# Substitutions in a nanobody against ClpS

The target was the ATP-dependent Clp protease adapter protein ClpS from Gammaproteobacteria.

Target sequence: MKNEVNKEYTTNLEALTETGEPPLYAVVVHNDDFTPMEFVVGILEKFFFMDRQQAAQTMLEAHTNGKAACGIFSKDYAESKIVQVIEYAHTHEHPLHCSMEVA

Starting nanobody, numbered sequentially along the chain: QVQLQESGGGLVQAGGSLRLSCAASGFTFSDYIMGWYRQAPGKEREFVAAIFNDGSPYYADSVKGRFTISRDNAKNTVYLQMNSLKPEDTAVYYCAAFDLDLTPKGAYWGQGTQVTVSS

Folding the sequences together gives this model.
């Protein structure tokens, strides 16, 4: 219990002081066996404003490597994008998963 | 049975050129995205180039301007013209095929062809 509290406290202090600025987050799309490739390209164009070439390359990266970064944003904006993408995919009955990682 | 057979690899000096070919059979070639990936020793496989069934090409940033992907649907063949080769391009190059219009089931892959670029 002490180690867990000390680790959490130390981690928070280091995050606050390392750069003098809050961290940025990469929004990441994940490959799955069920979401069509054309739908993923459409998501990237619609929500991340990629042109067709960028979207196709990012979709192929996700398919090949299991995931691909879609953009780097502030925490709140990244969270908002993830929600928008997941809700849009769910409405179209696709299991597309989207997450964020510290950039 | 699906087969992808790469050819055209070899040893070349830096600044030189090679042309890779990938002959495909066992599926409707014109319905697939065709691509090239490469894997250097000790590294993960990385995207090089892809060409959609409409002929639209896409490239990794590291090869733009030096490599050209093309396809000949009548011959069921995809090509990678590699110019201005660098030692960093040394890798096994794999041909890949992806079904554009279906729920993804995974890609078909060739066995690879070695490209070695000497200084």
């Amino acid at each position: 219990m002490k180690n867990e509290v000390n680790k959490e406290y130390t981690t928070n202090l280091e995050a606050l002081t390392e750069t003098g600025e809050p961290p940025l987050y990469a929004v990441v799309v994940h490959n799955d066996d069920f979401t069509p490739m054309e739908f993923v390209v459409g998501i990237l164009e619609k929500f991340f404003f990629m042109d067709r070439q960028q979207a196709a390359q990012t979709m192929l990266e996700a398919h090949t490597n299991g995931k691909a970064a879609c953009g780097i944003f502030s925490k709140d904006y990244a969270e908002s994008k993830i929600v928008q993408v997941i809700e849009y995919a769910h409405t179209h009955e696709h299991p597309l998963h989207c997450s964020m990682e510290v950039a | 049975q699906v087969q992808l057979q790469e050819s055209g690899g070899g040893l070349v000096q830096a600044g030189g050129s090679l042309r890779l070919s990938c002959a495909a059979s066992g599926f409707t070639f014109s319905d697939y995205i065709m691509g090239w990936y490469r894997q250097a020793p000790g590294k993960e496989r990385e995207f090089v180039a892809a060409i959609f069934n409409d002929g639209s090409p896409y490239y990794a940033d590291s090869v733009k301007g030096r490599f050209t992907i093309s396809r000949d649907n009548a011959k069921n063949t995809v090509y990678l013209q590699m110019n201005s080769l660098k030692p960093e391009d040394t890798a096994v190059y794999y041909c890949a095929a992806f079904d554009l219009d279906l729920t993804p089931k995974g890609a078909y892959w060739g066995q690879g062809t070695q490209v070695t670029v000497s200084s």

All structures and changes in binding described here were computed, not measured.

## D101Y

The first mutant replaced Asp101 in the binder's CDR3 with tyrosine. The starting design could not be placed reliably on the target, so the aspartate's contacts were unknown. With D101Y, predicted binding got better, and this mutant became the incumbent, the design to beat. A credible pose emerged, but Tyr101 made no consistent target contact, leaving the gain unexplained.

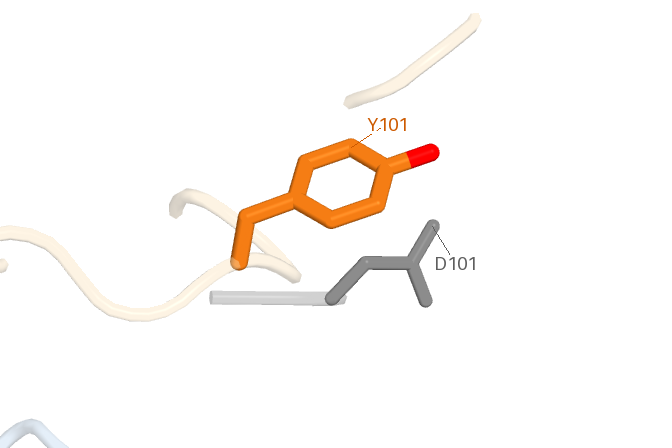
D101Y with the old binder overlaid on the new pose, old side chain gray and new orange; target residues, otherwise blue, are too distant to appear. Throughout, dashed lines are the polar contacts of just the one model drawn; the discussion ignores those that don't recur across predictions.

## F98N

Phe98 in CDR3 lay against the target's Met37, Leu60, His63 and Thr64. With asparagine there, computed binding weakened relative to the incumbent, which stayed. The mutant had no dependable pose, suggesting that this design relied on the ring's nonpolar packing.

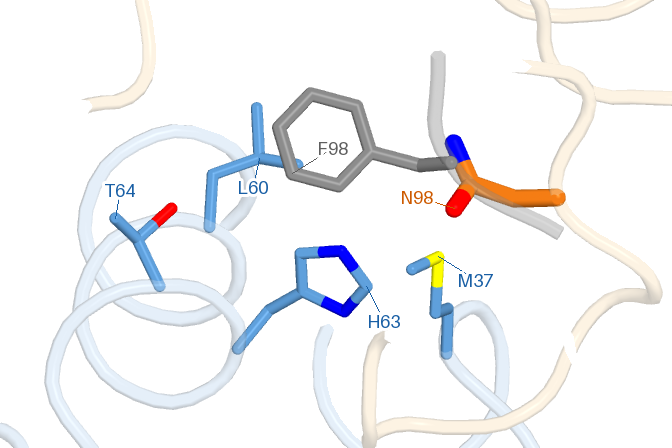
F98N with target Met37, Leu60, His63 and Thr64.

## A107E

Ala107 in CDR3 only grazed the target's His63. In the model, A107E rendered the binder stickier, and it was carried forward.

The longer, polar Glu107 hydrogen-bonded to His63, and the pose shifted. Binder Tyr37 gained a hydrogen bond to target Thr64, while binder Leu100 packed against Met37 and bonded backbone to backbone with Glu38. Binder Ile33, Phe52 and Phe98 gave up some packing. The benefit may have come from this reseating as well as the glutamate's own bond.

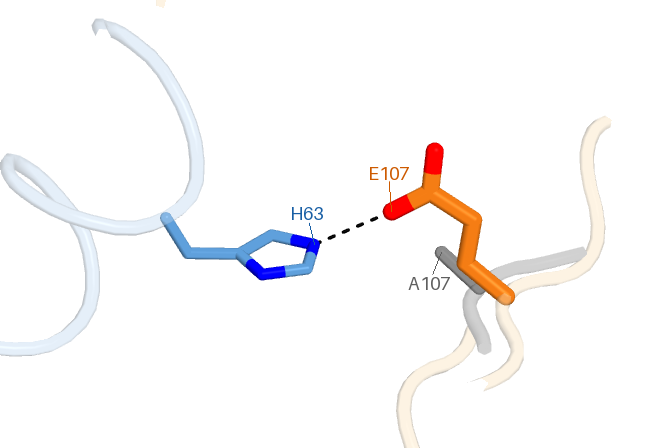
A107E with target His63, the old binder overlaid on the new pose.

## F98I

Binder Phe98, now resting on target Met37 and His63, was changed to isoleucine. When it came to F98I, predicted binding got far worse, and the mutant was dropped. No reliable pose remained. Hydrophobicity alone was apparently insufficient at this stage, perhaps because a branched side chain could not fit where the flat ring had.

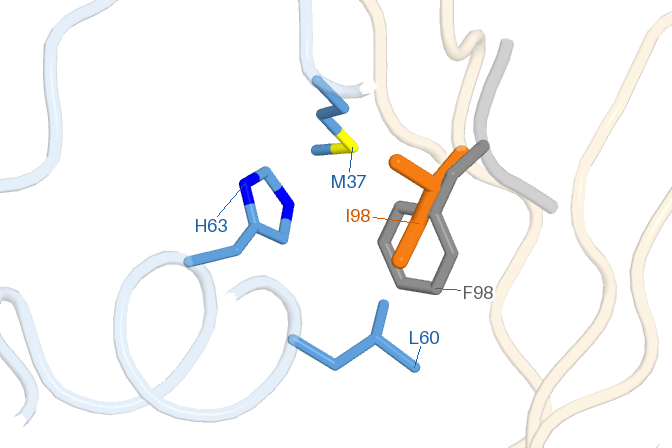
F98I with target Met37, Leu60 and His63.

## L100N

Leu100 in CDR3 packed against target Met37 and Glu38 and formed backbone hydrogen bonds with both. For L100N, the prediction was weaker binding than the incumbent's, so leucine stayed.

Asn100 kept only the backbone bond to Met37. The pose shifted, restoring some earlier packing but breaking the bond from binder Tyr37 to target Thr64 and costing CDR3 contacts with target Glu38 and Phe34. Leucine's side chain probably helped hold the loop in register.

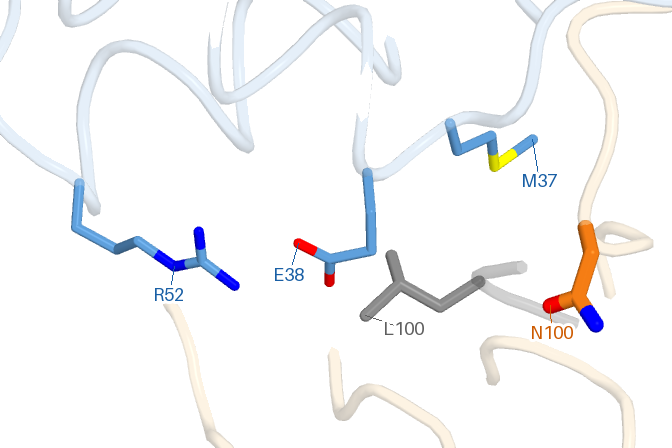
L100N with target Met37, Glu38 and Arg52.

## F52L+S56V+Y58V

In CDR2, Phe52 touched target Ala56, Ser56 had no regular partner, and Tyr58 covered target Gln53, Ala56 and Gln57. Together, F52L+S56V+Y58V made the modelled binder far stickier, and all three entered the incumbent.

Leu52 packed against target Arg52 and Ala56, Val56 against Arg52 and Gln53, and Val58 against Gln57. The backbone of binder Pro57 bonded to Gln53, and binder Lys105 reached Met37 and His63, although Leu100 lost its packing with Met37. Compact aliphatic side chains may have fitted this target helix more closely, but no single substitution could be credited.

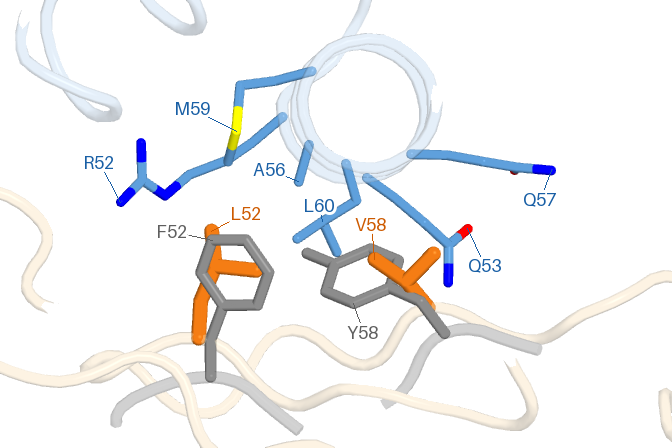
Y58V and F52L with target Arg52, Gln53, Ala56, Gln57, Met59 and Leu60.

## P104G

Pro104 in CDR3 leaned on the target's Phe34. When it came to P104G, predicted binding stayed about where it was, and proline was retained.

Gly104 merely brushed target Asp33. Binder Lys105 lost hydrogen bonds to Asn31, Asp32 and Asp33, while binder Leu100 regained packing with Met37. Either these changes offset each other or the lost bonds contributed little.

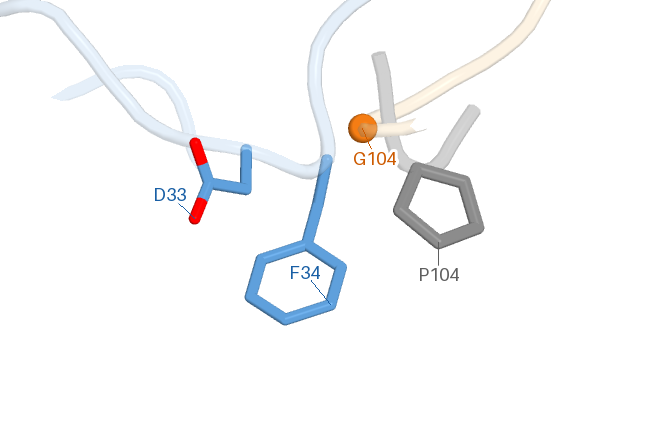
P104G with target Asp33 and Phe34.

## A50L+Y59Q+L100R

Binder Ala50 and Tyr59 lightly touched target Leu60 and Gln57, respectively. Binder Leu100 bonded to the backbones of Met37 and Glu38 and packed against the latter. With A50L+Y59Q+L100R, computed binding weakened greatly relative to the incumbent, and none was kept.

The mutant could not be positioned with confidence. Crowding at position 50 or a long, charged side chain at 100 could have been responsible, but the substitutions were not tested separately.

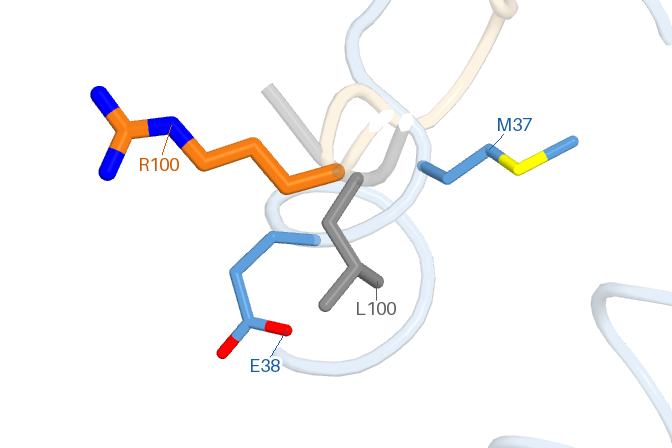
L100R overlaid on the earlier design's pose, with target Met37 and Glu38.

## I33L

Ile33 in CDR1 made only glancing contact with target Met59. I33L rendered the binder stickier in the prediction and joined the incumbent.

Leu33 packed against target Leu60, while binder Leu100 lost its packing with Glu38. Leucine is the same size as isoleucine but branches farther from the backbone, which probably suited this nonpolar patch better.

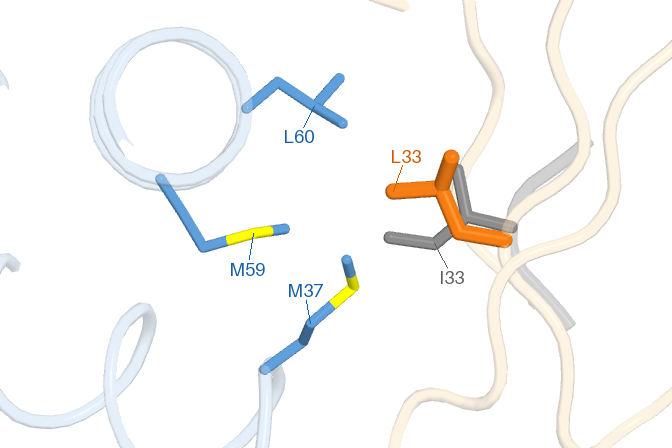
I33L with target Met37, Met59 and Leu60.

## P104W

Binder Pro104, still against target Phe34, was next replaced by tryptophan. With P104W, predicted binding got worse, and the incumbent stood.

Trp104 found no lasting contact, binder Thr103 left target Thr35, and binder Lys105 lost its bonds to Asn31 and Asp32. Glycine had shed those same bonds without a clear penalty, so poorly accommodated bulk was the likelier cause.

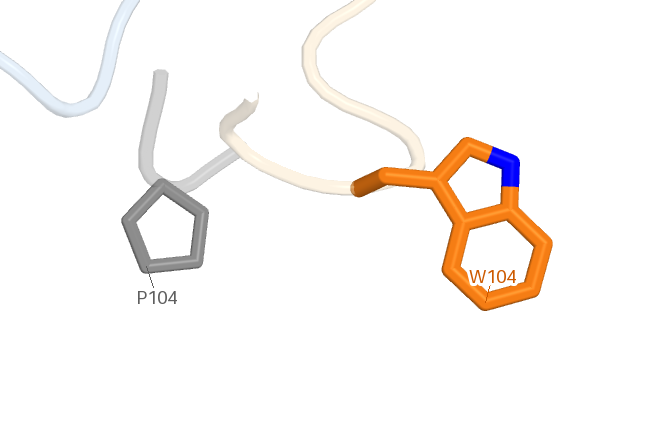
P104W with the old binder overlaid on the new pose and no target residue near enough to draw.

## F98L+D99P+Y101F

In CDR3, Phe98 sat against target Met37 and His63, Asp99 skimmed Met37, and Tyr101 now rested on Glu38. The computed verdict on F98L+D99P+Y101F was weaker binding than the incumbent's, so the set was discarded.

Leu98 kept Met37 but lost His63, while Pro99 and Phe101 matched their predecessors' contacts. Binder Val58 gained target Leu60, but Thr103 lost target Thr35, and Lys105 its bonds to Asn31 and His63. The combination may have reshaped CDR3, with no one substitution clearly to blame.

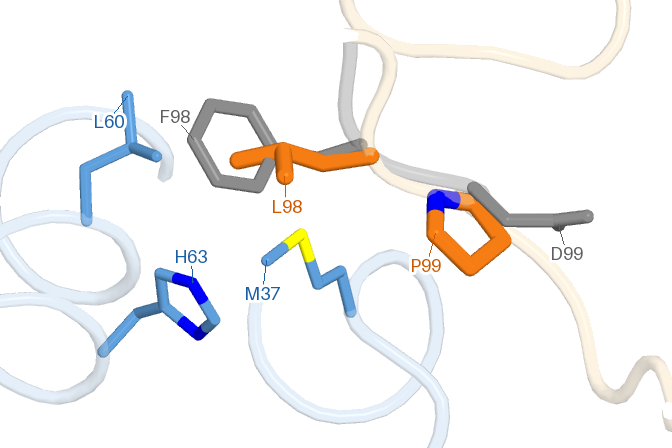
F98L and D99P with target Met37, Leu60 and His63.

## L52D+V56Q+T103I

Binder Leu52 contacted target Arg52 and Ala56, binder Val56 contacted Arg52 and Gln53, and binder Thr103 lay along Phe34, Thr35 and Pro36. L52D+V56Q+T103I left the modelled binder less sticky and was not adopted.

Asp52 formed a salt bridge with target Arg52, but binder Asp54 lost its own bridge and packing there. Gln56 scarcely reached Gln53, and Ile103 lacked the Thr35 contact. The mutant seemed to trade one salt bridge for another while sacrificing nearby packing, though the individual effects remained unresolved.

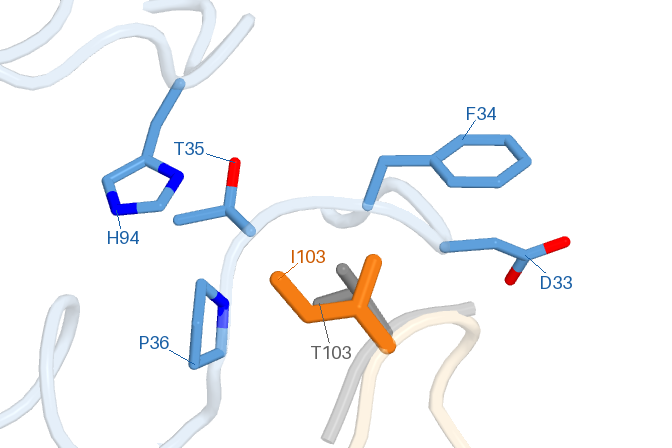
T103I with target Asp33, Phe34, Thr35, Pro36 and His94.

## F98N in a later background

Binder Phe98 still touched target Met37 and His63 when asparagine was tried again. This time, predicted binding stayed about where it was, and the incumbent kept phenylalanine.

Asn98 packed against Met37 alone, and binder Val58 picked up target Leu60. The contacts acquired since the first attempt had probably made the pose less dependent on the ring. The cost of a substitution thus depended on the design that received it.

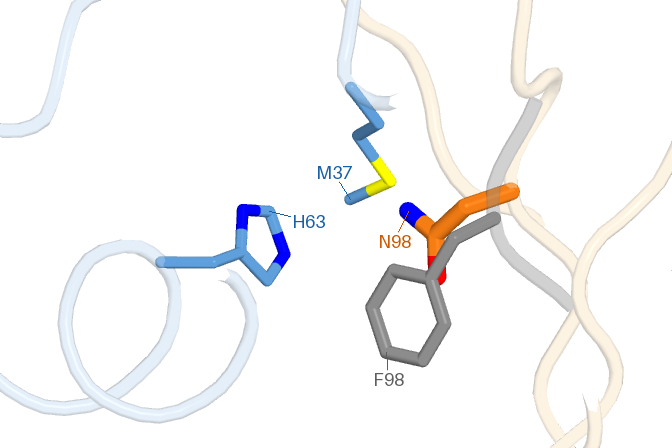
F98N with target Met37 and His63.

## V56D

Val56 in CDR2 nestled against target Arg52 and Gln53. With V56D, computed binding weakened relative to the incumbent, and valine remained.

Asp56 hardly touched either residue and formed no salt bridge despite the nearby arginine. Binder Asp54 lost packing with Arg52, and binder Val58 exchanged target Ala56 for Gln53. Arginine and glutamine have nonpolar stems, and covering those apparently mattered more here than adding charge.

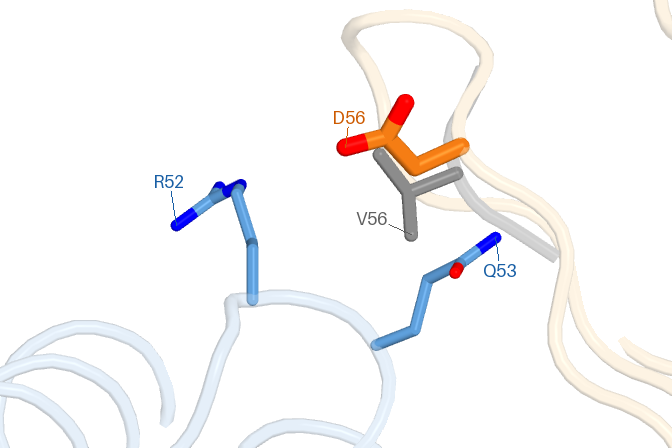
V56D with target Arg52 and Gln53.

## V56T

The same valine, against target Arg52 and Gln53, was then changed to threonine. V56T rendered the binder neither noticeably more nor less sticky in the model, and the incumbent was unchanged. Thr56 preserved both contacts. Threonine shares valine's branched outline, which suggested that shape mattered and an uncharged hydroxyl was tolerable.

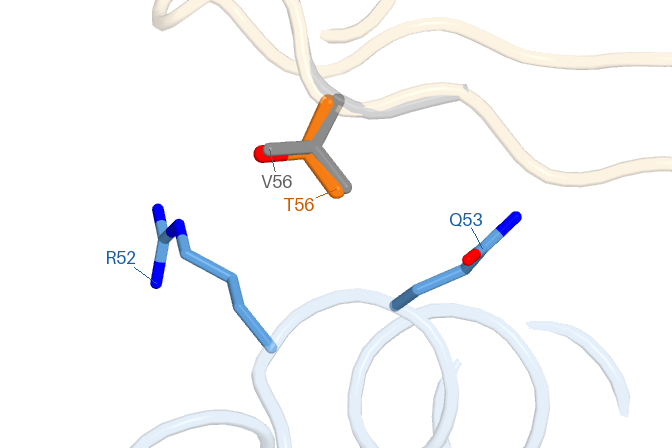
V56T with target Arg52 and Gln53.

## D54T+P57T+T103V

Binder Asp54 packed and formed a salt bridge with target Arg52, Pro57 bonded through its backbone to target Gln53, and Thr103 touched target Phe34, Thr35 and Pro36. When it came to D54T+P57T+T103V, predicted binding got worse, and the mutant was set aside.

Thr57 and Val103 retained the old contacts, and binder Tyr37 added packing with Thr64, but Thr54 had no stable partner. The missing salt bridge was the most plausible cause, although D54T was never tested alone.

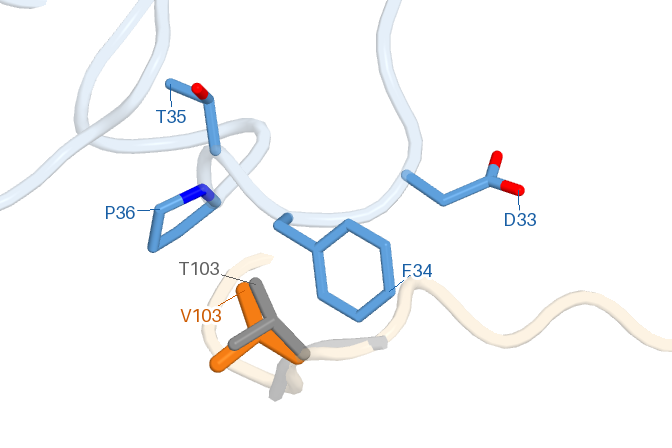
T103V with target Asp33, Phe34, Thr35 and Pro36.

## T103F

Binder Thr103, lying along target Phe34, Thr35 and Pro36, was replaced by phenylalanine. The prediction for T103F was weaker binding relative to the incumbent, so threonine stayed.

Phe103 kept Phe34 and Pro36 but lost Thr35. Binder Pro104 came off Phe34, and binder Lys105 lost packing with Asp33 and its bond to His63, although Val58 gained target Leu60. The large ring probably displaced its CDR3 neighbors.

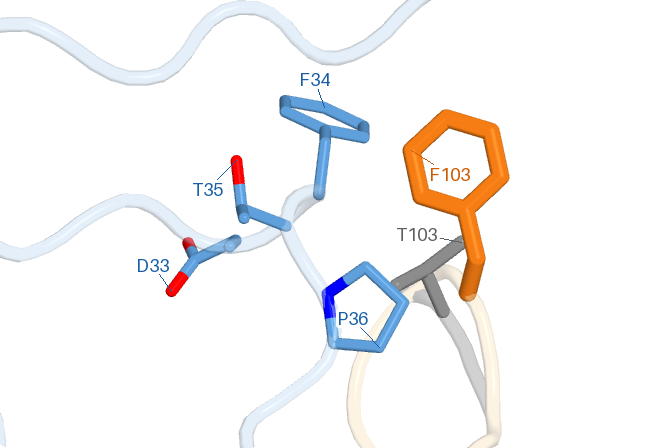
T103F with target Asp33, Phe34, Thr35 and Pro36.

## D101Y+A107E+F52L+S56V+Y58V+I33L

The best design overall carried these six substitutions. It had a confidently modelled interface and was predicted to bind far better than the starting nanobody.

Final sequence: QVQLQESGGGLVQAGGSLRLSCAASGFTFSDYLMGWYRQAPGKEREFVAAILNDGVPVYADSVKGRFTISRDNAKNTVYLQMNSLKPEDTAVYYCAAFDLYLTPKGEYWGQGTQVTVSS

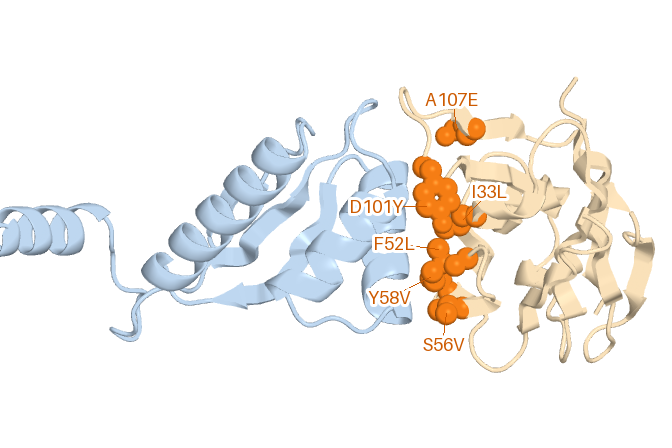
The whole final complex, with the target pale blue, the binder pale orange and side chains that differ from the start as orange spheres.

## What the predictions favored

Against the target helix bearing Arg52, Gln53, Ala56 and Gln57, the predictions favored compact, uncharged CDR2 side chains: Leu52, Val56 and Val58 as a set, with threonine acceptable at 56. Binder Asp54 supplied the salt bridge to Arg52, and Pro57 a backbone bond to Gln53. Target Leu60 suited nonpolar partners, the binder's Leu33 and Phe47, while target His63 and Thr64 took hydrogen bonds from Glu107 and Tyr37, respectively.

Along the target stretch from Asn31 to Glu38, the models favored a closely fitted CDR3. Leu100 paired its backbone with the target's, Tyr101 lay against Glu38, small residues occupied 103 and 104, and Lys105 bonded to the target loop and His63. Phenylalanine was the safest choice at binder position 98, although the later interface tolerated asparagine.

The predictions argued against bulky aromatics at binder positions 103 and 104, asparagine at 100 and aspartate at 56. Less directly, they also argued against combinations that cost Asp54 its salt bridge with the target's Arg52.